Student: The target is the archaeal transcription factor Pcc1: MRNNMNKTILLTINIPFKDKKEMHNAFLALQPELNFKGRAKISLKENNESSSLTIYIEAKDLASLHAAVGSQLRALKVITGVQNFSED

The starting nanobody, numbered sequentially, is: QVQLQESGGGLVMTGGSLRLSCAVSGRTFSISFVAWFRQAPGKEREFVSGMRLLTGTTYSADSVKDRFTISRDKTKNTVYLQMNSLKPEDTAVYYCAAAIFVPADLVGVPSKYDYWGQGTQVTVSS

Predicted starting complex, target first:
């Protein structure tokens, strides 16, 4: 297979949830934050069998990766607080 | 949901050219990779060419790399396959497919694609 490759940075984050309902709620809550103009793209995939969410972040540089990761972590902090995901 | 609609297929003589179009609609922000596959009668579906939507990085099967070019029009959410120097062995149904995410080494694996079009027939005559 031949390709025309530009290097990008890939980060994969897998987040388990207690059940499919909590996972799907997180999936929906994260949807609006995807793929605006810029040097990074965020993609989400639900894994129904494991009740986990995979976040793929493709970035053209480290600064864009840092910004995209930060946005996802802030959103997840809100989501997990609502779902009582933490032991608090 | 993402919807994919192919167009541009038809009958062409050996050595001719066709341009296929794949119109992408729906939740287009959810996909990161678009590809063309083809399936000839009695054969398995095979990867033709694909593109990463963020960077424009392209991948092509060795059999078509010097003859087929994948491109996109961001303003129309449309991906194209320019097919030049067509041969009878290029005769197949061509499918547009989209993936939420696919790693570089698996771009040729149909099961990694989440959405598929209905296909458009390309027939190359002698």
């Amino acid at each position: 297979m031949r390709n025309n490759m530009n290097k990008t940075i890939l980060l994969t984050i897998n987040i388990p949830f207690k059940d499919k309902k909590e996972m799907h709620n997180a999936f929906l809550a994260l949807q609006p934050e995807l793929n605006f103009k810029g040097r990074a793209k965020i993609s989400l995939k639900e894994n129904n069998e494991s009740s986990s969410l995979t976040i793929y972040i493709e970035a053209k540089d480290l600064a864009s990766l840092h910004a995209a990761v930060g946005s996802q972590l802030r959103a997840l902090k809100v989501i997990t607080g609502v779902q009582n995901f933490s032991e608090d | 949901q993402v919807q994919l609609q192919e167009s541009g297929g038809g009958l062409v003589m050996t050595g001719g050219s066709l341009r296929l179009s794949c119109a992408v609609s729906g939740r287009t922000f959810s996909i990161s990779f678009v590809a063309w596959f083809r399936q000839a009668p009695g054969k398995e579906r095979e990867f033709v060419s694909g593109m990463r939507l963020l960077t424009g990085t392209t991948y092509s099967a060795d059999s078509v790399k010097d003859r087929f070019t994948i491109s996109r029009d961001k303003t129309k959410n449309t991906v194209y396959l320019q097919m030049n120097s067509l041969k009878p062995e290029d005769t197949a149904v061509y499918y547009c497919a989209a993936a939420i995410f696919v790693p570089a080494d698996l771009v040729g694996v149909p099961s990694k694609y989440d959405y598929w079009g209905q296909g458009t027939q390309v027939t190359v005559s002698s």

Tutor: All structures and binding outcomes here are computed by a model, not measured.

Student: What does T55→D do? The binder's T55, in CDR2, rests against target T8.

Tutor: The mutant is predicted to bind more tightly and becomes the running best. D55 hydrogen-bonds to T8, probably because a carboxylate is a good acceptor for threonine's hydroxyl.

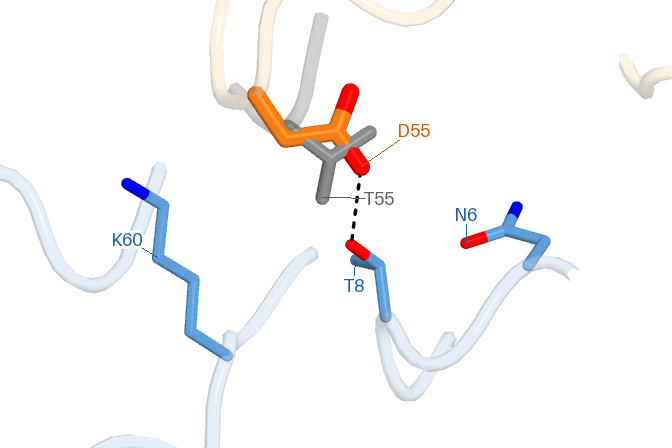
T55→D near target N6, T8 and K60, with the old side chain gray, the new one orange and target residues blue. The close-ups each come from a single predicted structure, whose polar contacts are dashed; the discussion ignores those that don't recur across predictions.

Student: And L54→Y/I100→G? L54 in CDR2 touches target A40, E58, A59 and K60, while I100 in CDR3 lies against target S43 and makes a backbone hydrogen bond to it.

Tutor: Predicted binding is far weaker, with no reliable placement on the target. Tyrosine's hydroxyl may fit poorly, or glycine may loosen CDR3.

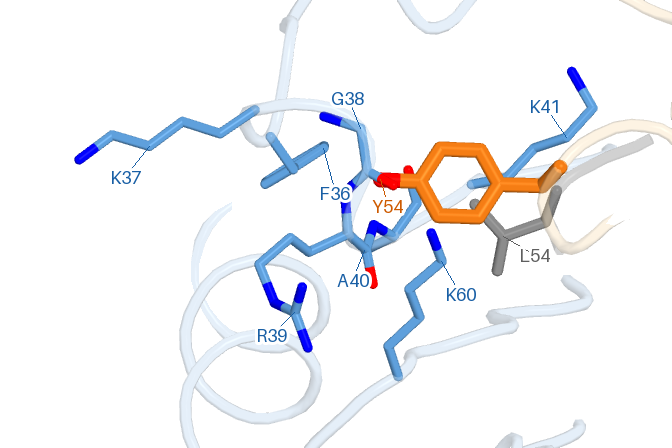
L54→Y overlaid on the earlier pose, near target residues F36 to K41 and K60.

Student: What about F101→L/D114→Q, both in CDR3? F101 sits against target L10, Y56 and E58, and D114 forms a salt bridge with target K45.

Tutor: It is predicted to bind much more weakly, and its position is uncertain. Losing either the broad ring or the negative charge could be responsible.

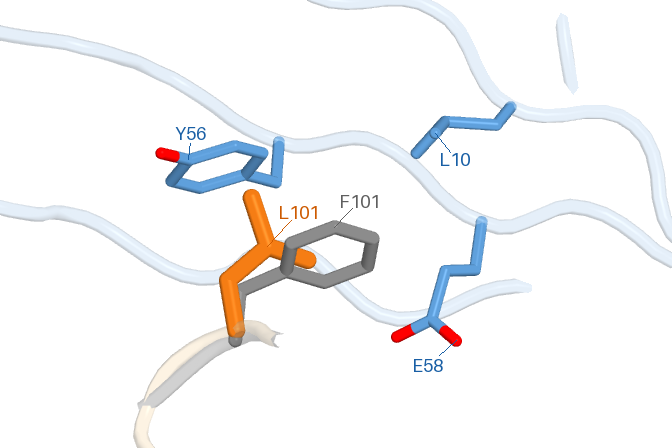
F101→L overlaid on the earlier pose, near target L10, Y56 and E58.

Student: Take T57→S/I100→R. T57 in CDR2 grazes target R2 and N4, and I100 meets target S43.

Tutor: Expected binding drops sharply, and no convincing complex emerges. Arginine might be repelled by the target's nearby K45, though the serine could matter too.

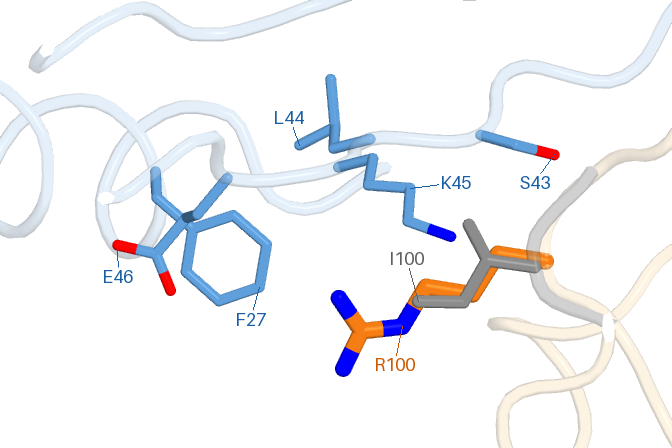
I100→R overlaid on the earlier pose, near target F27, S43, L44, K45 and E46.

Student: How does I31→L/F101→L fare? I31 in CDR1 has a backbone hydrogen bond to target K41, and F101 covers the target's L10 and Y56.

Tutor: This mutant is predicted to bind far more weakly, without a dependable pose. F101→L recurring makes the missing ring a suspect, but it again has a partner substitution.

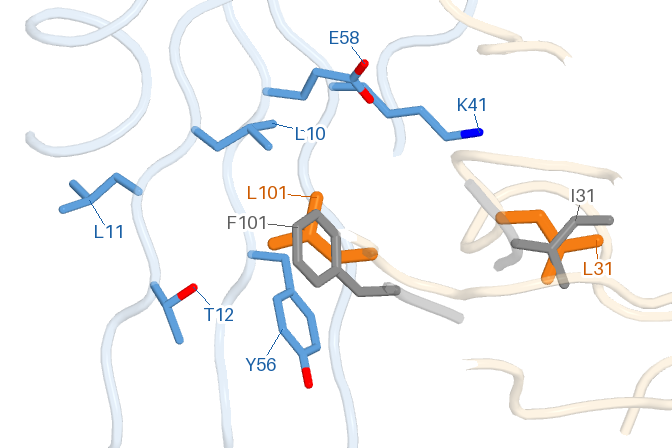
I31→L/F101→L near target L10, T12, K41, Y56 and E58.

Student: And A104→P, at a CDR3 position with no lasting target contact?

Tutor: Predicted binding is about the same, so the running best keeps alanine. Proline makes no lasting contact either, and the loop apparently tolerates its rigidity.

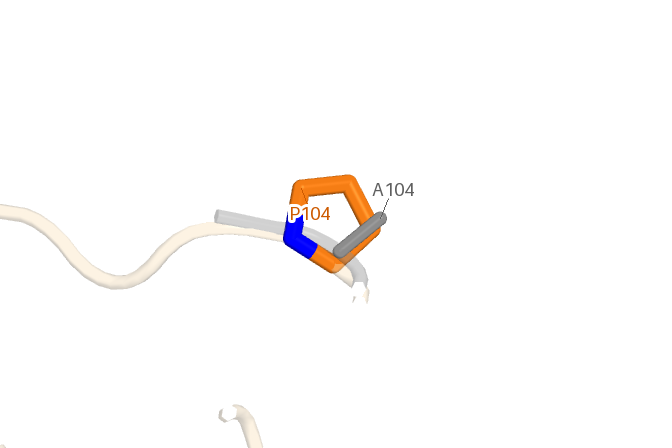
A104→P, with no target residue close enough to draw.

Student: What of F29→V/S32→Y in CDR1? F29 touches target P32 and has a backbone hydrogen bond to target K41, which S32 also rests against.

Tutor: The model expects much weaker binding and cannot place the nanobody with confidence. Valine may leave a gap, or tyrosine may crowd K41.

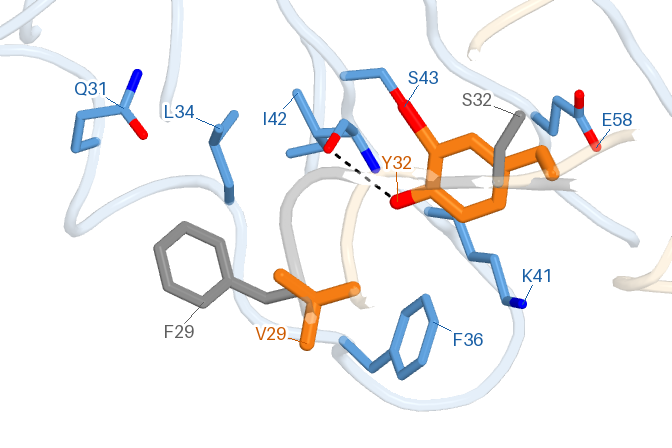
F29→V/S32→Y near target Q31, L34, K41, S43 and E58.

Student: What does T57→L do alone? The threonine only brushes target R2 and N4.

Tutor: It is predicted to bind far more weakly. L57 reaches target N6 and the pose shifts. The binder's D55 trades its T8 hydrogen bond for a salt bridge with target K60, but that lysine now also lies near the binder's positive R52. I100 and F101 lose their packing against target S43 and E58, respectively. The larger side chain seems to push the interface out of alignment.

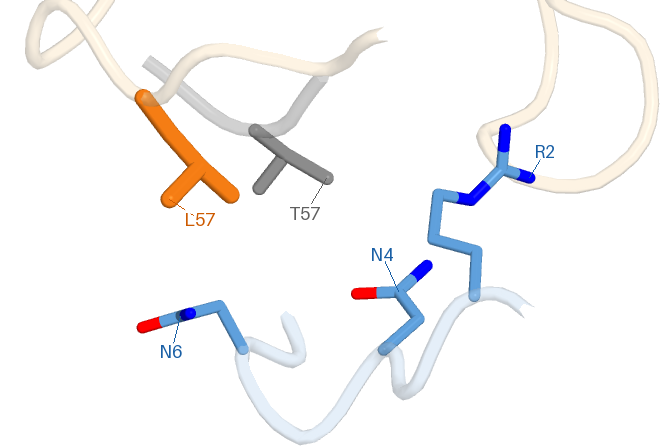
T57→L near target R2, N4 and N6.

Student: And R27→K/D55→N? R27 in CDR1 hydrogen-bonds to target Q31, and D55 to target T8.

Tutor: Binding is predicted to be weaker. K27 has no stable contact, N55 merely rests on T8, and the binder's I100 stops packing against target S43. Both substitutions look conservative, yet each gives up a hydrogen bond, which may explain the decline.

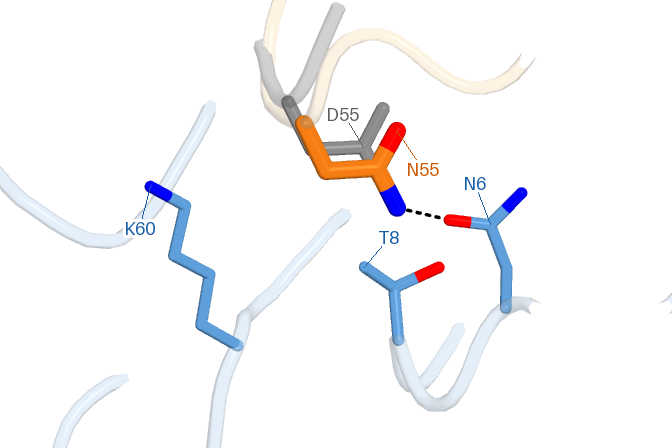
D55→N near target N6, T8 and K60.

Student: Consider I100→P/F101→V, replacing the residues that meet target S43 and the patch of L10, Y56 and E58.

Tutor: Computed binding weakens greatly, leaving no trustworthy pose. Proline lacks a backbone NH and could disrupt pairing with the target strand, while valine offers much less surface than phenylalanine.

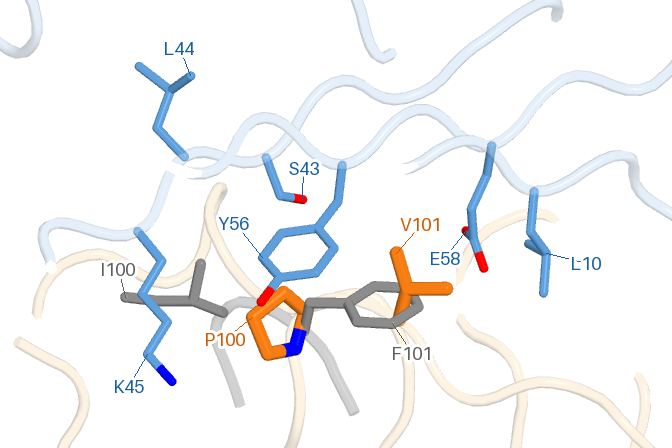
I100→P/F101→V near target L10, S43, K45, Y56 and E58.

Student: What about R27→Y/R52→I? R27 bonds to target Q31, and R52 in CDR2 forms a salt bridge with target E58.

Tutor: That pair is predicted to bind much more weakly, with no clear docking position. Isoleucine cannot form the salt bridge and tyrosine may miss Q31, but their effects cannot be separated.

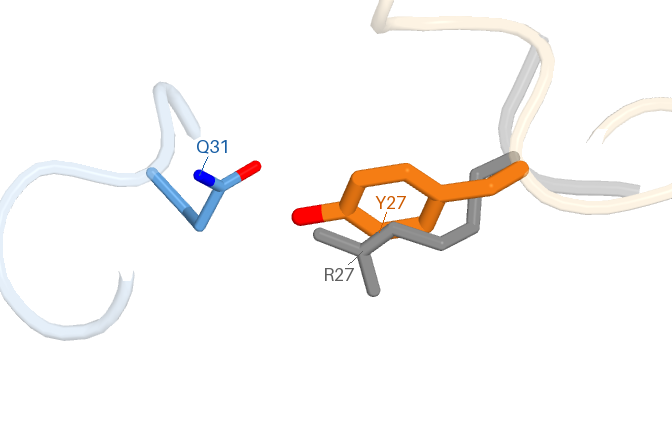
R27→Y overlaid on the earlier pose, near target Q31.

Student: And L54→F/P103→L? L54 touches target A40, E58, A59 and K60, while P103 in CDR3 has no regular partner.

Tutor: This one is predicted to bind more tightly, and both substitutions enter the running best. F54 keeps leucine's contacts and adds target T8, R39 and K41, whereas L103 just skims target L10. The ring's wider coverage plausibly helps, even though the binder's S32 no longer packs on K41 and I100 loses its packing and hydrogen bond with target S43.

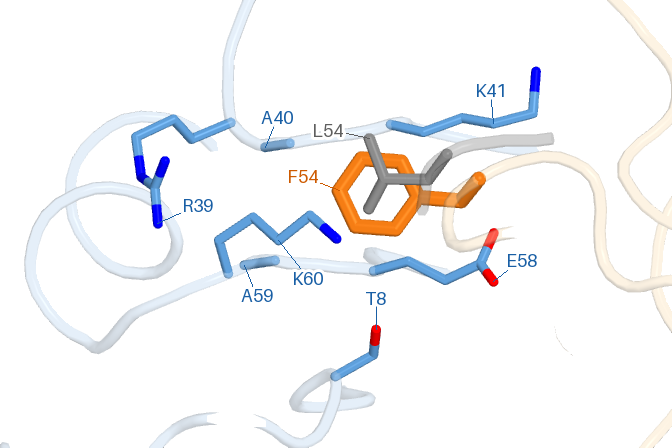
L54→F near target T8, R39, A40, K41, E58, A59 and K60.

Student: How about S30→T/L106→R, in CDR1 and CDR3? Neither old residue consistently touches the target.

Tutor: Predicted binding tightens, so both carry forward. Neither new residue consistently touches it either, and the contacts do not explain the gain.

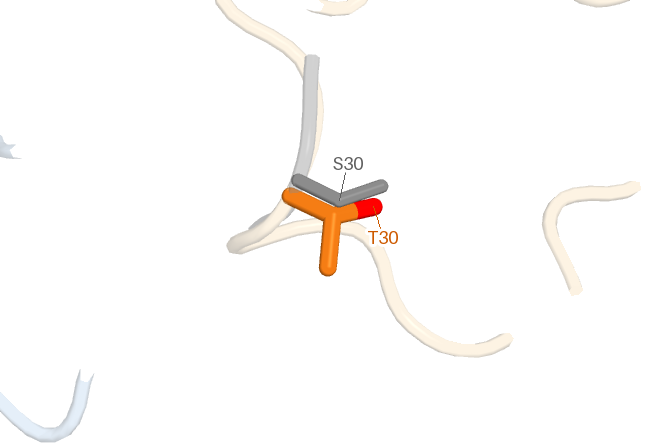
S30→T, with no target residue close enough to draw.

Student: What happens with F54→Y/F101→L? F54 spans the target surface around A40, and F101 now touches target L10, S43, Y56 and E58.

Tutor: The prediction is far weaker binding and an unsettled pose. Burying tyrosine's hydroxyl may be costly, as may losing the ring at 101. Both substitutions also appeared in earlier mutants that fared poorly, always with a partner.

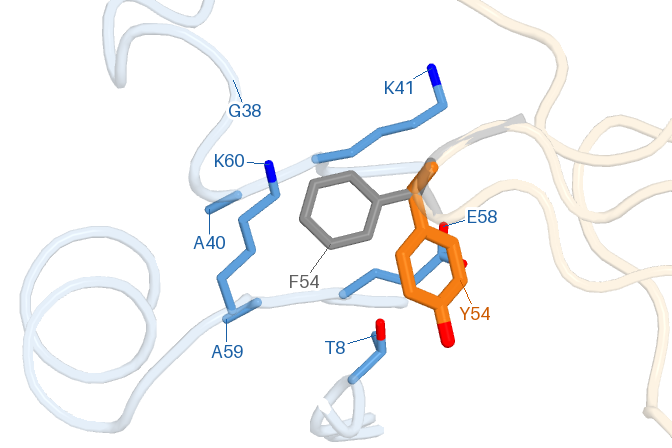
F54→Y overlaid on the earlier pose, near target T8, A40, K41, E58 and K60.

Student: And S32→D/L103→I? S32 lightly touches target K41, S43 and E58, and L103 grazes target L10.

Tutor: It is predicted to bind much more weakly, with no credible pose. Aspartate may be repelled by E58, or isoleucine's branching may disturb CDR3.

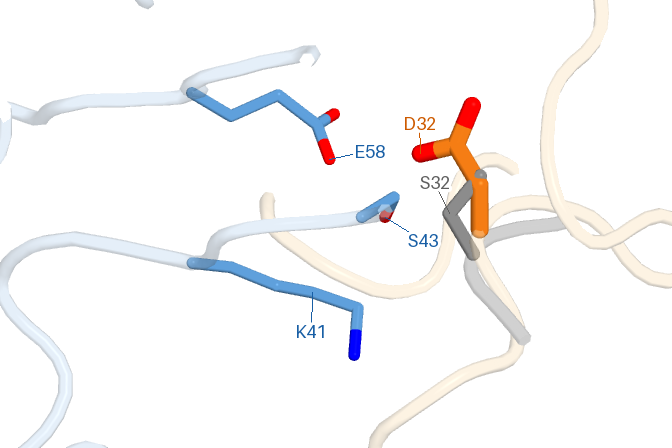
S32→D overlaid on the earlier pose, near target K41, S43 and E58.

Student: What about F54→L alone? The ring contacts target T8, R39 to K41, and E58 to K60.

Tutor: The mutant is predicted to bind far more weakly. Leucine loses T8 and R39. The binder's R52 regains its salt bridge with target E58, and I100 its backbone bond to target S43, but these evidently do not compensate. This isolates phenylalanine's value, probably its broader packing surface, and F54 stays.

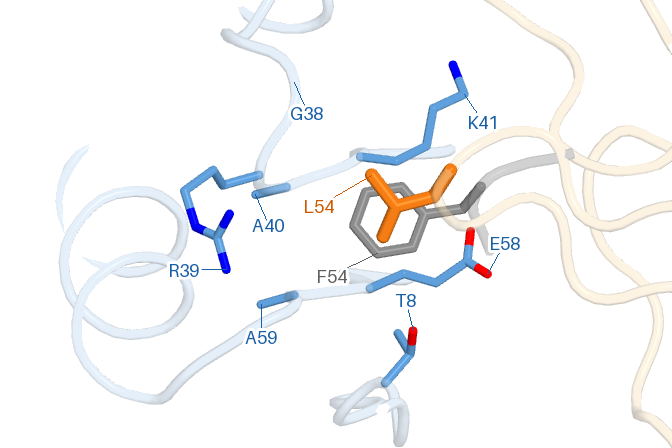
F54→L near target T8, G38, R39, A40, K41, E58 and A59.

Student: Which design comes out best overall?

Tutor: The one carrying S30→T/L54→F/T55→D/P103→L/L106→R. It is predicted to bind far more tightly than the start, with moderate confidence in its interface.

Its sequence is: QVQLQESGGGLVMTGGSLRLSCAVSGRTFTISFVAWFRQAPGKEREFVSGMRLFDGTTYSADSVKDRFTISRDKTKNTVYLQMNSLKPEDTAVYYCAAAIFVLADRVGVPSKYDYWGQGTQVTVSS

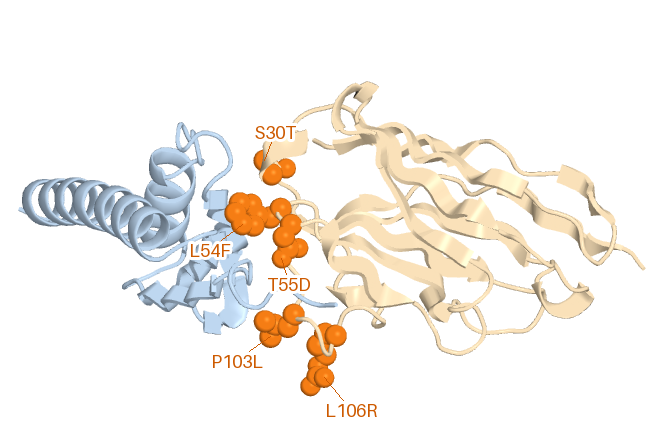
The final complex, with the target pale blue, the binder pale orange and side chains that differ from the start as orange spheres.

Student: So what does Pcc1 want from a binder?

Tutor: The predictions favor phenylalanine at binder position 54, spread across target T8, R39 to K41 and E58 to K60, with aspartate at 55 hydrogen-bonding to T8. Single substitutions support both.

The best design also keeps F101 over target L10, S43, Y56 and E58, and backbone hydrogen bonds from F29 and I31 to target K41. Its R27 hydrogen-bonds to target Q31, and its negative D114 pairs with target K45. Support for these side chains is less direct, since they changed only in pairs.

The predictions argue most clearly against leucine at binder positions 54 and 57. More tentatively, they disfavor tyrosine at 54, smaller aliphatic residues at 101, bulk or negative charge at 32, and glycine, proline or arginine at 100.